Designing a minibinder against bacteriohemerythrin

The target was bacteriohemerythrin from Rhodospirillales.

Target sequence: MADEIVLPITWMDVLETGVPELDAEHRALIDQCNILISLMQGSGPWARVVAAARELALSCHAHFRTEEALLDQYDFPRLDRHKAQHRELERRFNELVGVLSGTDGSSDEHRAAALTVRGTLIDILFRHDLDYKSHLQNAAGR

Starting binder sequence: SKEEKARKILEKNKLLSSILVEFLMKKFKEIREEKDEKKREKKKEEFRKLLYFITNGDEEFINEVMRLLN

Computed backbone of the complex, before any changes:
Amino acid sequence: MADEIVLPITWMDVLETGVPELDAEHRALIDQCNILISLMQGSGPWARVVAAARELALSCHAHFRTEEALLDQYDFPRLDRHKAQHRELERRFNELVGVLSGTDGSSDEHRAAALTVRGTLIDILFRHDLDYKSHLQNAAGR
Amino acid sequence: SKEEKARKILEKNKLLSSILVEFLMKKFKEIREEKDEKKREKKKEEFRKLLYFITNGDEEFINEVMRLLN
Repeated sequence: MADEIVLPITWMDVLETGVPELDAEHRALIDQCNILISLMQGSGPWARVVAAARELALSCHAHFRTEEALLDQYDFPRLDRHKAQHRELERRFNELVGVLSGTDGSSDEHRAAALTVRGTLIDILFRHDLDYKSHLQNAAGR
Repeated sequence: SKEEKARKILEKNKLLSSILVEFLMKKFKEIREEKDEKKREKKKEEFRKLLYFITNGDEEFINEVMRLLN
């Protein structure tokens, strides 16, 4: 059986966008994700896991709208593509919530779910960093 | 080449999306192109931290990739 713990996501300087509102929201998403990872690996009621997953999905949705509005405000040239990526990520989170709601699986399933949540958020943090960070820094940070 | 070997290793890891592979390859190339030994070693240290973070601490995988930078 896997003895490995799913590690929390830690903040790294490379994750910083330089836009305070976005950085604050990214840190909040990391905190929520780490709570979910911890709950998935614990022995508490599975209903708490499902609730935390739903809250993370809602927070991601709200964050994506904030980010899209800021990118629009700063004339980010690839905004439509960026929005499409957000819709796919929302779909992945909603699918994950559905899976978690439908099962109270084995510890292997719990670990796999935690790795999936972790990987999806890492994808969000790094994909968008490569995509828009330079544009926003030039526009916002004079 | 070592860059081709590194990409193949990274692409095999299930935790790494294609975007993360491209990000890591960019950092890998930056390390190889760094002429200053002190700066290169610092970049290697940071790259190892990125790998640890992204792969959920898969030390065997990390060591395999880092060996290509020696």

All structures and binding outcomes here were predicted by computation, and none was measured.

1. The binder mutations Ile19Phe and Ile54Phe together ranked higher than the start, and this mutant became the working design. In the binder's second helix, Ile19 had touched only target Arg127, whereas Phe19 also reached Phe126 and Leu130. In the third helix, Phe54 kept the contact with target Phe126 and added Ile122. The larger rings probably covered this mostly nonpolar helical face better, though neither mutation could be credited alone.

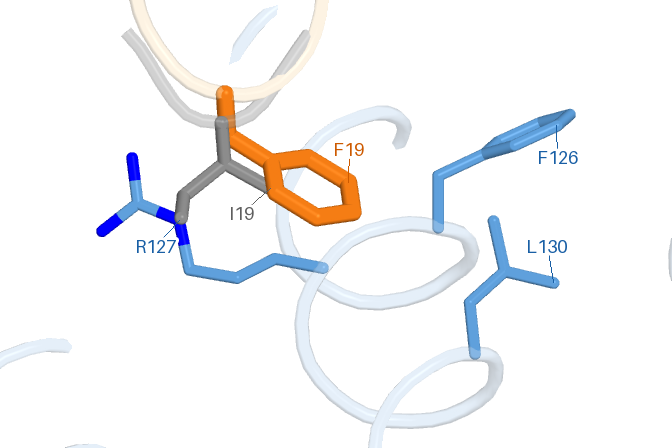
Ile19Phe beside target Phe126, Arg127 and Leu130, with the old side chain in gray, the new one in orange and target residues in blue. Throughout, dashed lines are the polar contacts of just the one model drawn; some don't hold up in repeat predictions, and the text doesn't count them.

2. Leu50Val, in the binder's third helix, weakened the modelled interaction and was dropped. Leucine had spanned target Met12 and Phe126, but valine touched only Met12. Both side chains are hydrophobic, so the likely problem was reach: valine is shorter by a carbon.

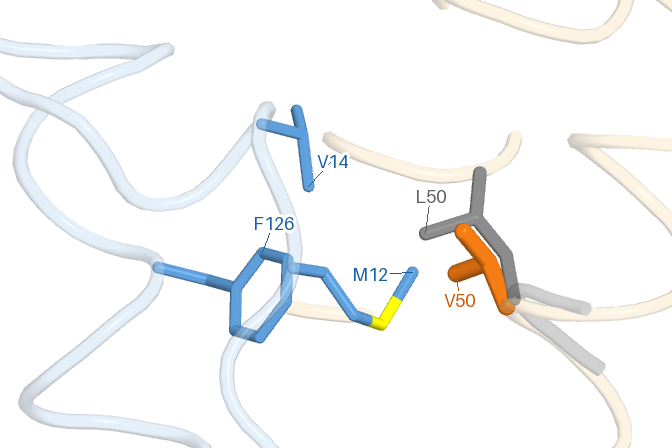
Leu50Val with target Met12, Val14 and Phe126.

3. The mutant carrying Leu15Pro and Phe53Tyr ranked lower and was set aside. In a binder loop, Pro15 gave up leucine's contact with target Leu115. In the third helix, Tyr53 gained a hydrogen bond to target Thr10 and kept Met12 and the backbone hydrogen bond to Arg118, but lost Ile9, Ile122 and Phe126. Binder Leu20 picked up target Asp123. Lost nonpolar packing at either mutated position could have explained the decline.

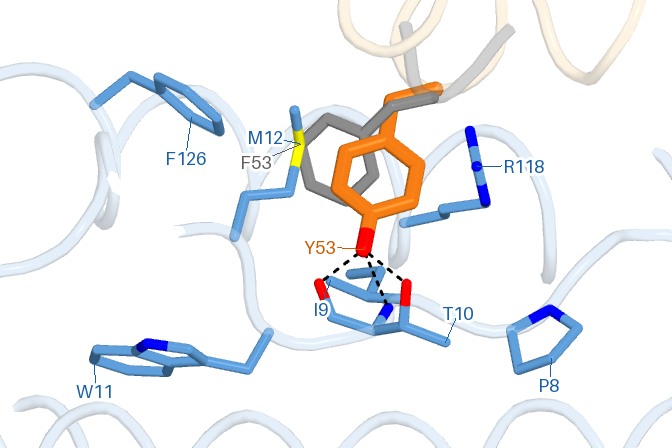
Phe53Tyr with target Ile9, Thr10, Met12, Arg118, Phe126 and their neighbors.

4. Leu15Phe alone ranked below the working design and was not kept. The old and new side chains both rested against target Leu115, so the contacts did not explain the result. The extra bulk found no new partner.

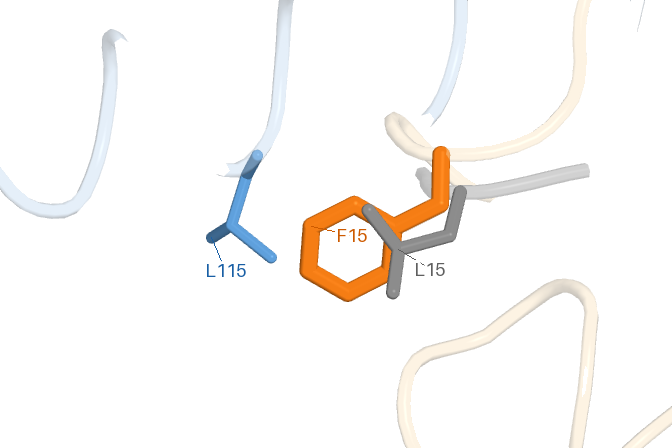
Leu15Phe next to target Leu115.

5. With Asn56Ser, the modelled interaction got weaker, so asparagine stayed. From the loop after the binder's third helix, Asn56 had hydrogen-bonded to the backbone of target Ile5 and Leu7 while packing against Val6, Leu7 and Leu115. Serine kept only the Leu7 hydrogen bond and now touched Arg118. An amide can donate and accept hydrogen bonds through separate atoms, which probably let asparagine grip the target loop in a way a short hydroxyl could not.

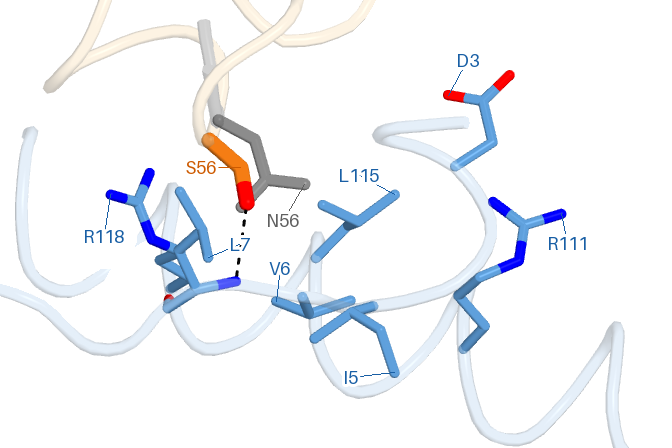
Asn56Ser with target residues including Ile5, Val6, Leu7, Leu115 and Arg118.

6. Combining Asn56Phe with Val65Leu gave a far lower ranking, and neither was retained. Phe56 lay against target Leu7, Leu115 and Arg118, but its ring could not replace the hydrogen bonds to the target backbone. Binder Leu15 also lost target Leu115, and binder Tyr52 lost Leu7. Position 65, in the fourth helix, had no lasting target contact with either side chain. Position 56 was therefore the likelier cause, although the pair did not prove it.

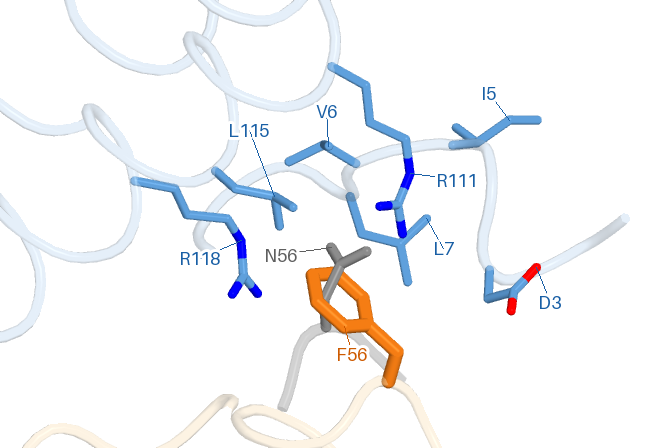
Asn56Phe with target residues including Ile5, Val6, Leu7, Leu115 and Arg118.

7. Phe19Trp with Gly57Leu ranked lower, leaving the working design unchanged. Trp19 kept target Arg127 and Leu130 but traded Phe126 for Gln85. In the binder loop, Leu57 packed against target Leu7, which glycine had only grazed, while binder Tyr52 lost its own contact with Leu7. Each larger side chain thus seemed to exchange contacts more than add them, and their effects could not be separated.

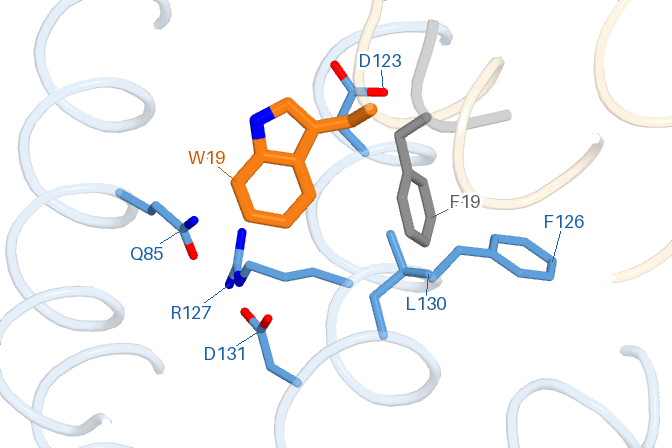
Phe19Trp with target Gln85, Phe126, Arg127, Leu130 and nearby residues.

8. Phe53Met strengthened the modelled interaction and was carried into the working design. Methionine kept phenylalanine's packing against target Ile9, Met12, Ile122 and Phe126, along with the backbone hydrogen bond to Arg118, and it added Thr10. Binder Phe19 lost target Leu130, but the balance was favorable. A flexible nonpolar chain may have fitted the space between the target's loop and helix better than a rigid ring.

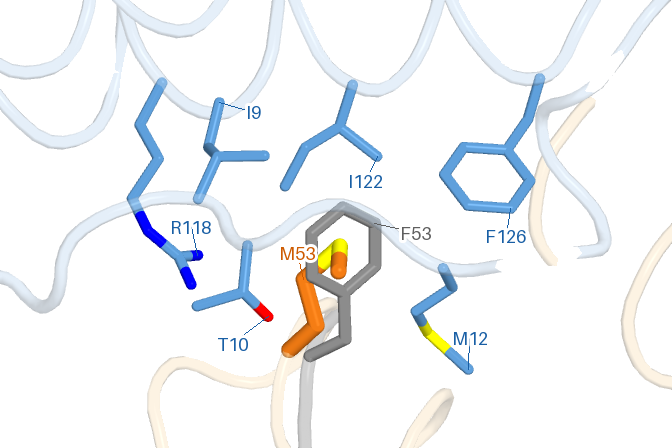
Phe53Met among target Ile9, Thr10, Met12, Arg118, Ile122 and Phe126.

9. Phe54Tyr made the modelled interaction much weaker and was discarded. The ring still met target Ile122 and Phe126, and binder Met53 lost Thr10, a small change for so large a drop. One possible explanation was that the added hydroxyl sat in nonpolar surroundings without a hydrogen-bonding partner, but the contacts did not establish this.

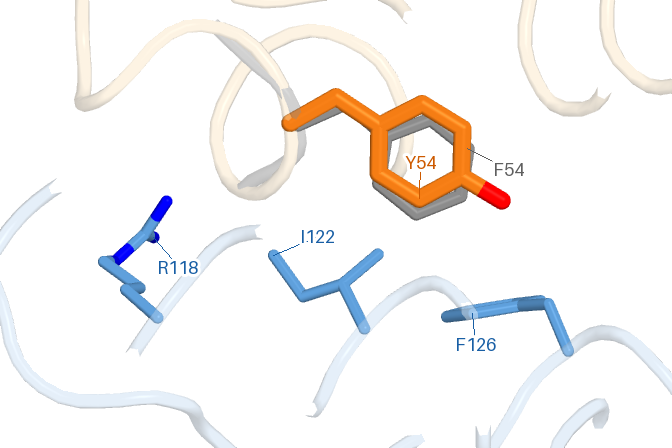
Phe54Tyr with target Arg118, Ile122 and Phe126.

10. A mutant with Phe19Asn and Asn56Tyr ranked far lower and was abandoned. Phe19 had packed against target Arg127, whereas the small, polar Asn19 only brushed Arg127 and Leu130. Tyr56 touched target Val6, Leu7, Leu115 and Arg118 and hydrogen-bonded to Arg118, but the bonds to the Ile5 and Leu7 backbone were gone. Binder Tyr52 also lost Leu7. The new contacts evidently failed to offset the combined losses.

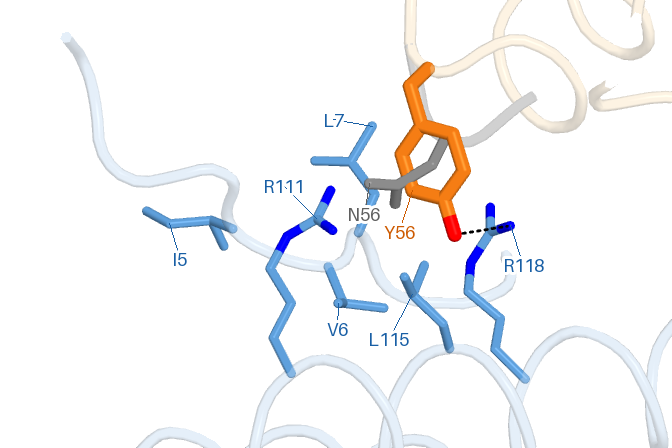
Asn56Tyr with target residues including Ile5, Val6, Leu7, Leu115 and Arg118.

11. Phe54Lys together with Asn56Phe ranked far below the working design and was not taken forward. The prediction gave no reliable placement of the binder, so new contacts could not be assigned. The mutations put a charge where a ring had met target Ile122 and Phe126, and removed the amide that had held the Ile5 and Leu7 backbone. Either change could plausibly have disrupted the interface.

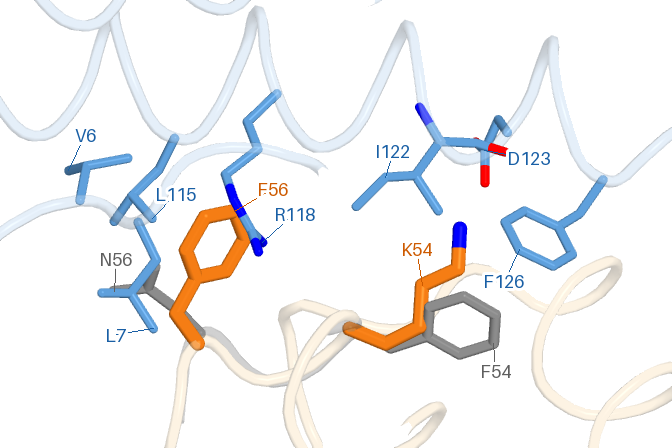
Asn56Phe and Phe54Lys, laid onto the earlier design's pose, with target residues including Leu7, Leu115, Ile122 and Phe126.

12. Phe54Met left the ranking about the same, and phenylalanine was retained. Methionine kept target Phe126 but lost Ile122. Elsewhere, binder Phe19 gained target Leu130 and binder Leu20 gained Phe126, while binder Met53 lost Thr10. These shifts may have roughly cancelled. Set beside tyrosine, the result suggested that nonpolar character mattered more at position 54 than having a ring.

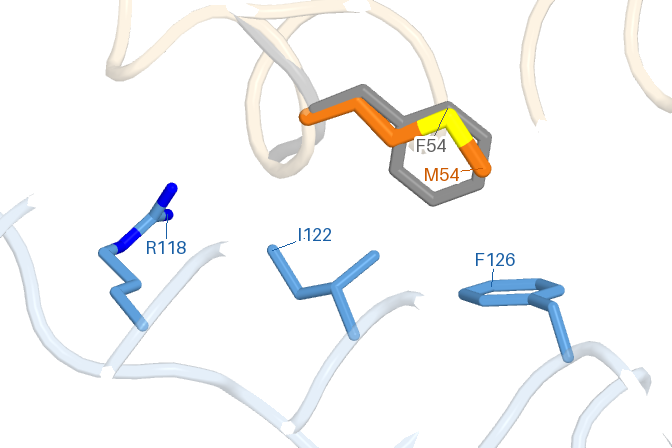
Phe54Met with target Arg118, Ile122 and Phe126.

13. Met53Glu and Asn56Glu together greatly weakened the modelled interaction, and both were dropped. Each glutamate formed a salt bridge with target Arg118, and Glu53 also hydrogen-bonded to Thr10. Binder Phe19 gained target Asp123 and Leu130, and binder Lys26 gained Leu130. However, position 53 lost its packing against Ile9, Met12, Ile122 and Phe126, and position 56 lost its bonds to the target backbone. Charged groups are costly to remove from water, and the salt bridges probably repaid neither that cost nor the lost contacts.

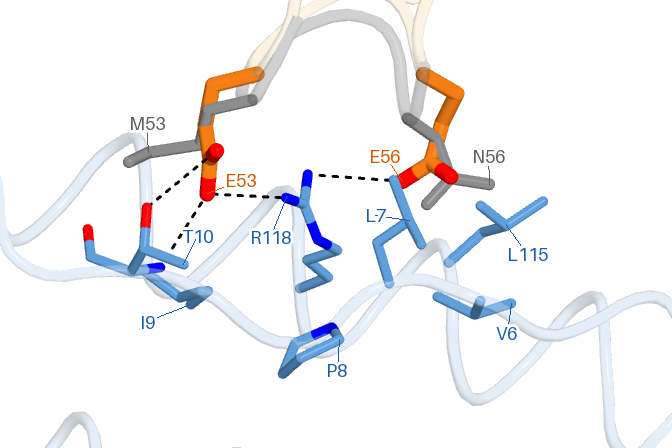
Met53Glu and Asn56Glu with target residues including Leu7, Ile9, Thr10, Leu115 and Arg118.

14. Phe23Tyr, in the binder's second helix, ranked higher and joined the working design. The ring lost target Val14 but stayed against Phe126, Asp129 and Leu130, and the new hydroxyl hydrogen-bonded to Asp129. Binder Phe19 also gained target Asp123 and Leu130, and binder Lys26 reached Leu130. Tyrosine probably suited this spot because it supplied a donor to a nearby carboxylate while preserving most of the packing.

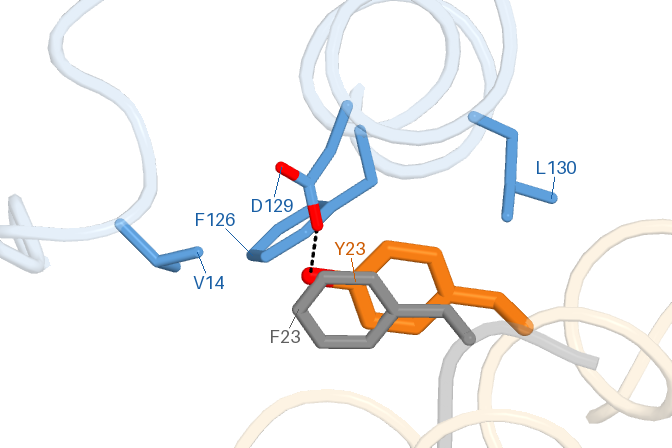
Phe23Tyr with target Val14, Phe126, Asp129 and Leu130.

15. Met25Phe ranked about level with the working design and was not adopted. Although it lay in the same binder helix as Tyr23, position 25 made no persistent target contact before or after. Side chains two residues apart point to roughly opposite sides of a helix, which probably explained the lack of effect.

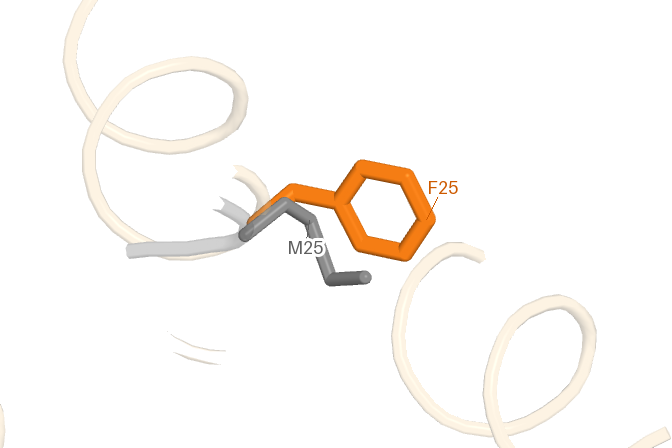
Met25Phe, with no target residue close enough to be drawn.

16. Tyr23Trp weakened the modelled interaction, so tyrosine remained. Tryptophan packed against target Val14, Phe126 and Leu130 but lost both the contact and the hydrogen bond with Asp129. Binder Met53 also lost target Thr10, and binder Asn56 lost Val6. Since tyrosine outranked both a smaller and a larger ring, its well-placed hydroxyl seemed more important than size.

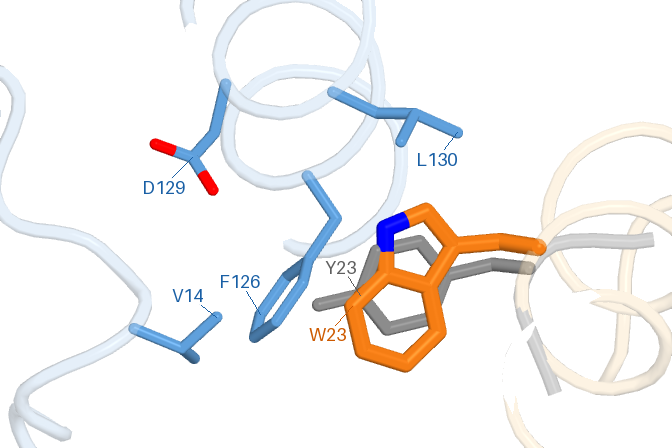
Tyr23Trp with target Val14, Phe126, Asp129 and Leu130.

17. Met53Tyr ranked lower and was not kept. As in mutant 3, tyrosine hydrogen-bonded to target Thr10 and retained Met12 and the backbone bond to Arg118, but left Ile9, Ile122 and Phe126. This time the mutation stood alone, so the decline could be assigned to it. The hydrogen bond apparently came at the expense of more valuable nonpolar packing.

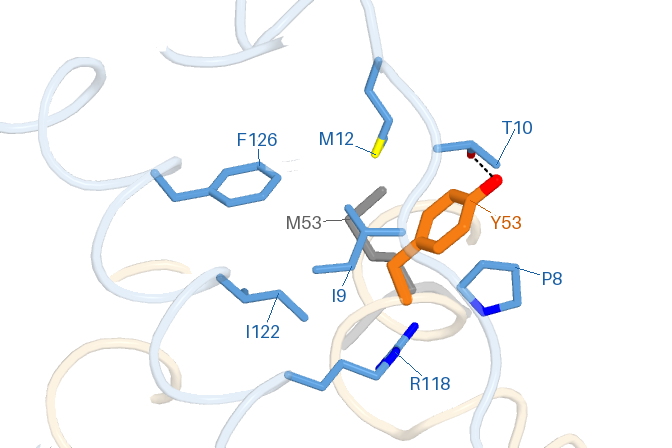
Met53Tyr with target residues including Ile9, Thr10, Met12, Arg118, Ile122 and Phe126.

18. Pairing Leu15Ile with Phe19Ile gave a weaker modelled interaction, and the working design stood. Ile15 scarcely reached target Leu115. Ile19 kept target Arg127 but lost Asp123, Phe126 and Leu130. Further along the binder helix, Tyr23 lost its hydrogen bond to target Asp129, Lys27 lost a salt bridge to the same residue, and Lys26 lost Leu130. Phe19 may have helped seat this whole helix, although Leu15Ile could have contributed to the decline.

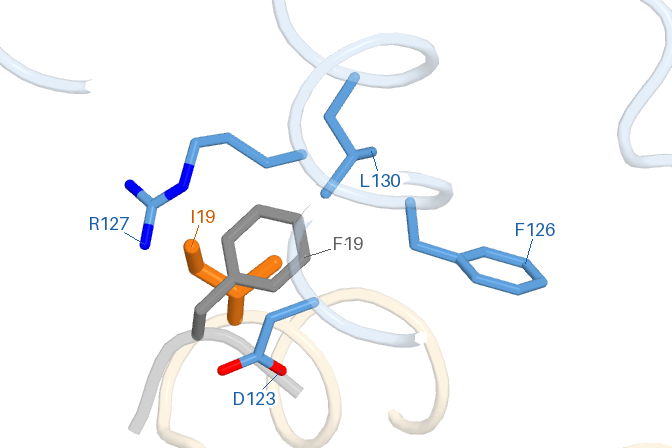
Phe19Ile with target Asp123, Phe126, Arg127 and Leu130.

19. Leu20Pro with Phe54Leu ranked far lower and was discarded. Leu20 had packed against target Ile122, but proline made no stable target contact. Leu54 lost Phe126 and only grazed Arg118 and Ile122. Binder Ser17 also lost its hydrogen bond to target Asp123, and binder Phe19 lost Asp123 and Arg127. Proline lacks the backbone NH used in helical hydrogen bonds and may have distorted the second helix, but its effect was not isolated.

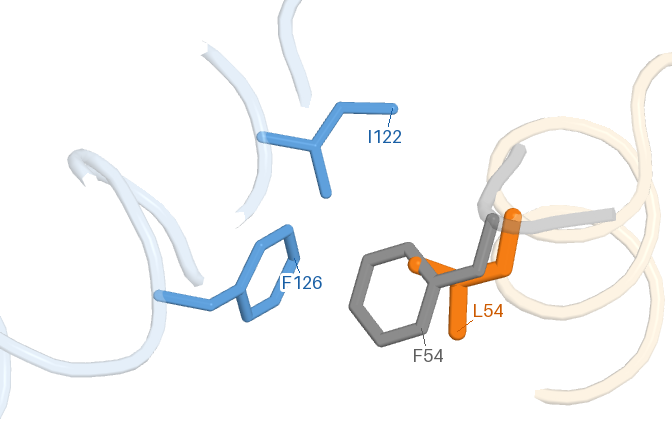
Phe54Leu with target Ile122 and Phe126.

The best design overall was mutant 14, which carried Ile19Phe, Phe23Tyr, Phe53Met and Ile54Phe. It ranked far higher than the start, and its interface was predicted with confidence.

Final binder sequence: SKEEKARKILEKNKLLSSFLVEYLMKKFKEIREEKDEKKREKKKEEFRKLLYMFTNGDEEFINEVMRLLN

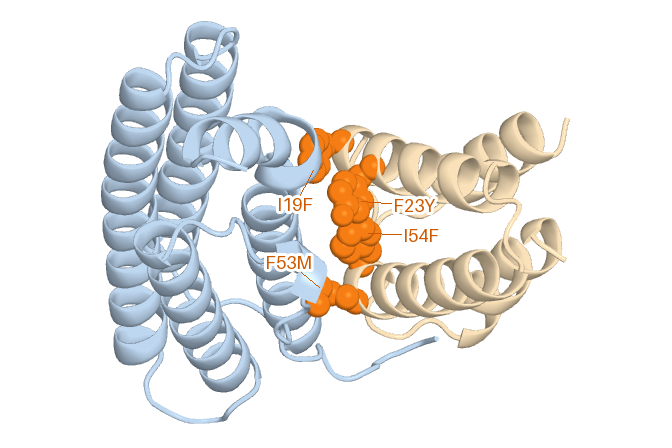
The whole final complex, with the target in pale blue, the binder in pale orange and the side chains that differ from the start as orange spheres.

The predictions favored a binder that covered the nonpolar patch around target Ile122 and Phe126 and the adjoining Ile9 and Met12. On the binder, this meant flexible methionine at 53, the reach of leucine at 50, and phenylalanine at 54, where methionine did about as well. Phe19 extended the cover toward target Leu130, though it was only ever changed alongside another position. Binder Leu20 and Leu15 rested on target Ile122 and Leu115, and Tyr52 on Leu7.

Polar side chains were favored where they met a partner without sacrificing much packing: asparagine at binder position 56 for the backbone of target Ile5 and Leu7, and tyrosine at 23 for target Asp129. Binder Ser17 and Lys27 added bonds to target Asp123 and Asp129, but were never varied.

The predictions argued against tyrosine at binder positions 53 and 54, valine at 50, phenylalanine at 15, tryptophan at 23 and serine at 56. Every other mutant that replaced Asn56, put a charge at 53 or 54, or introduced proline also ranked lower, though always with a second mutation present. On this target, a new hydrogen bond or salt bridge was best avoided when it displaced the nonpolar core or the grip on the target's backbone.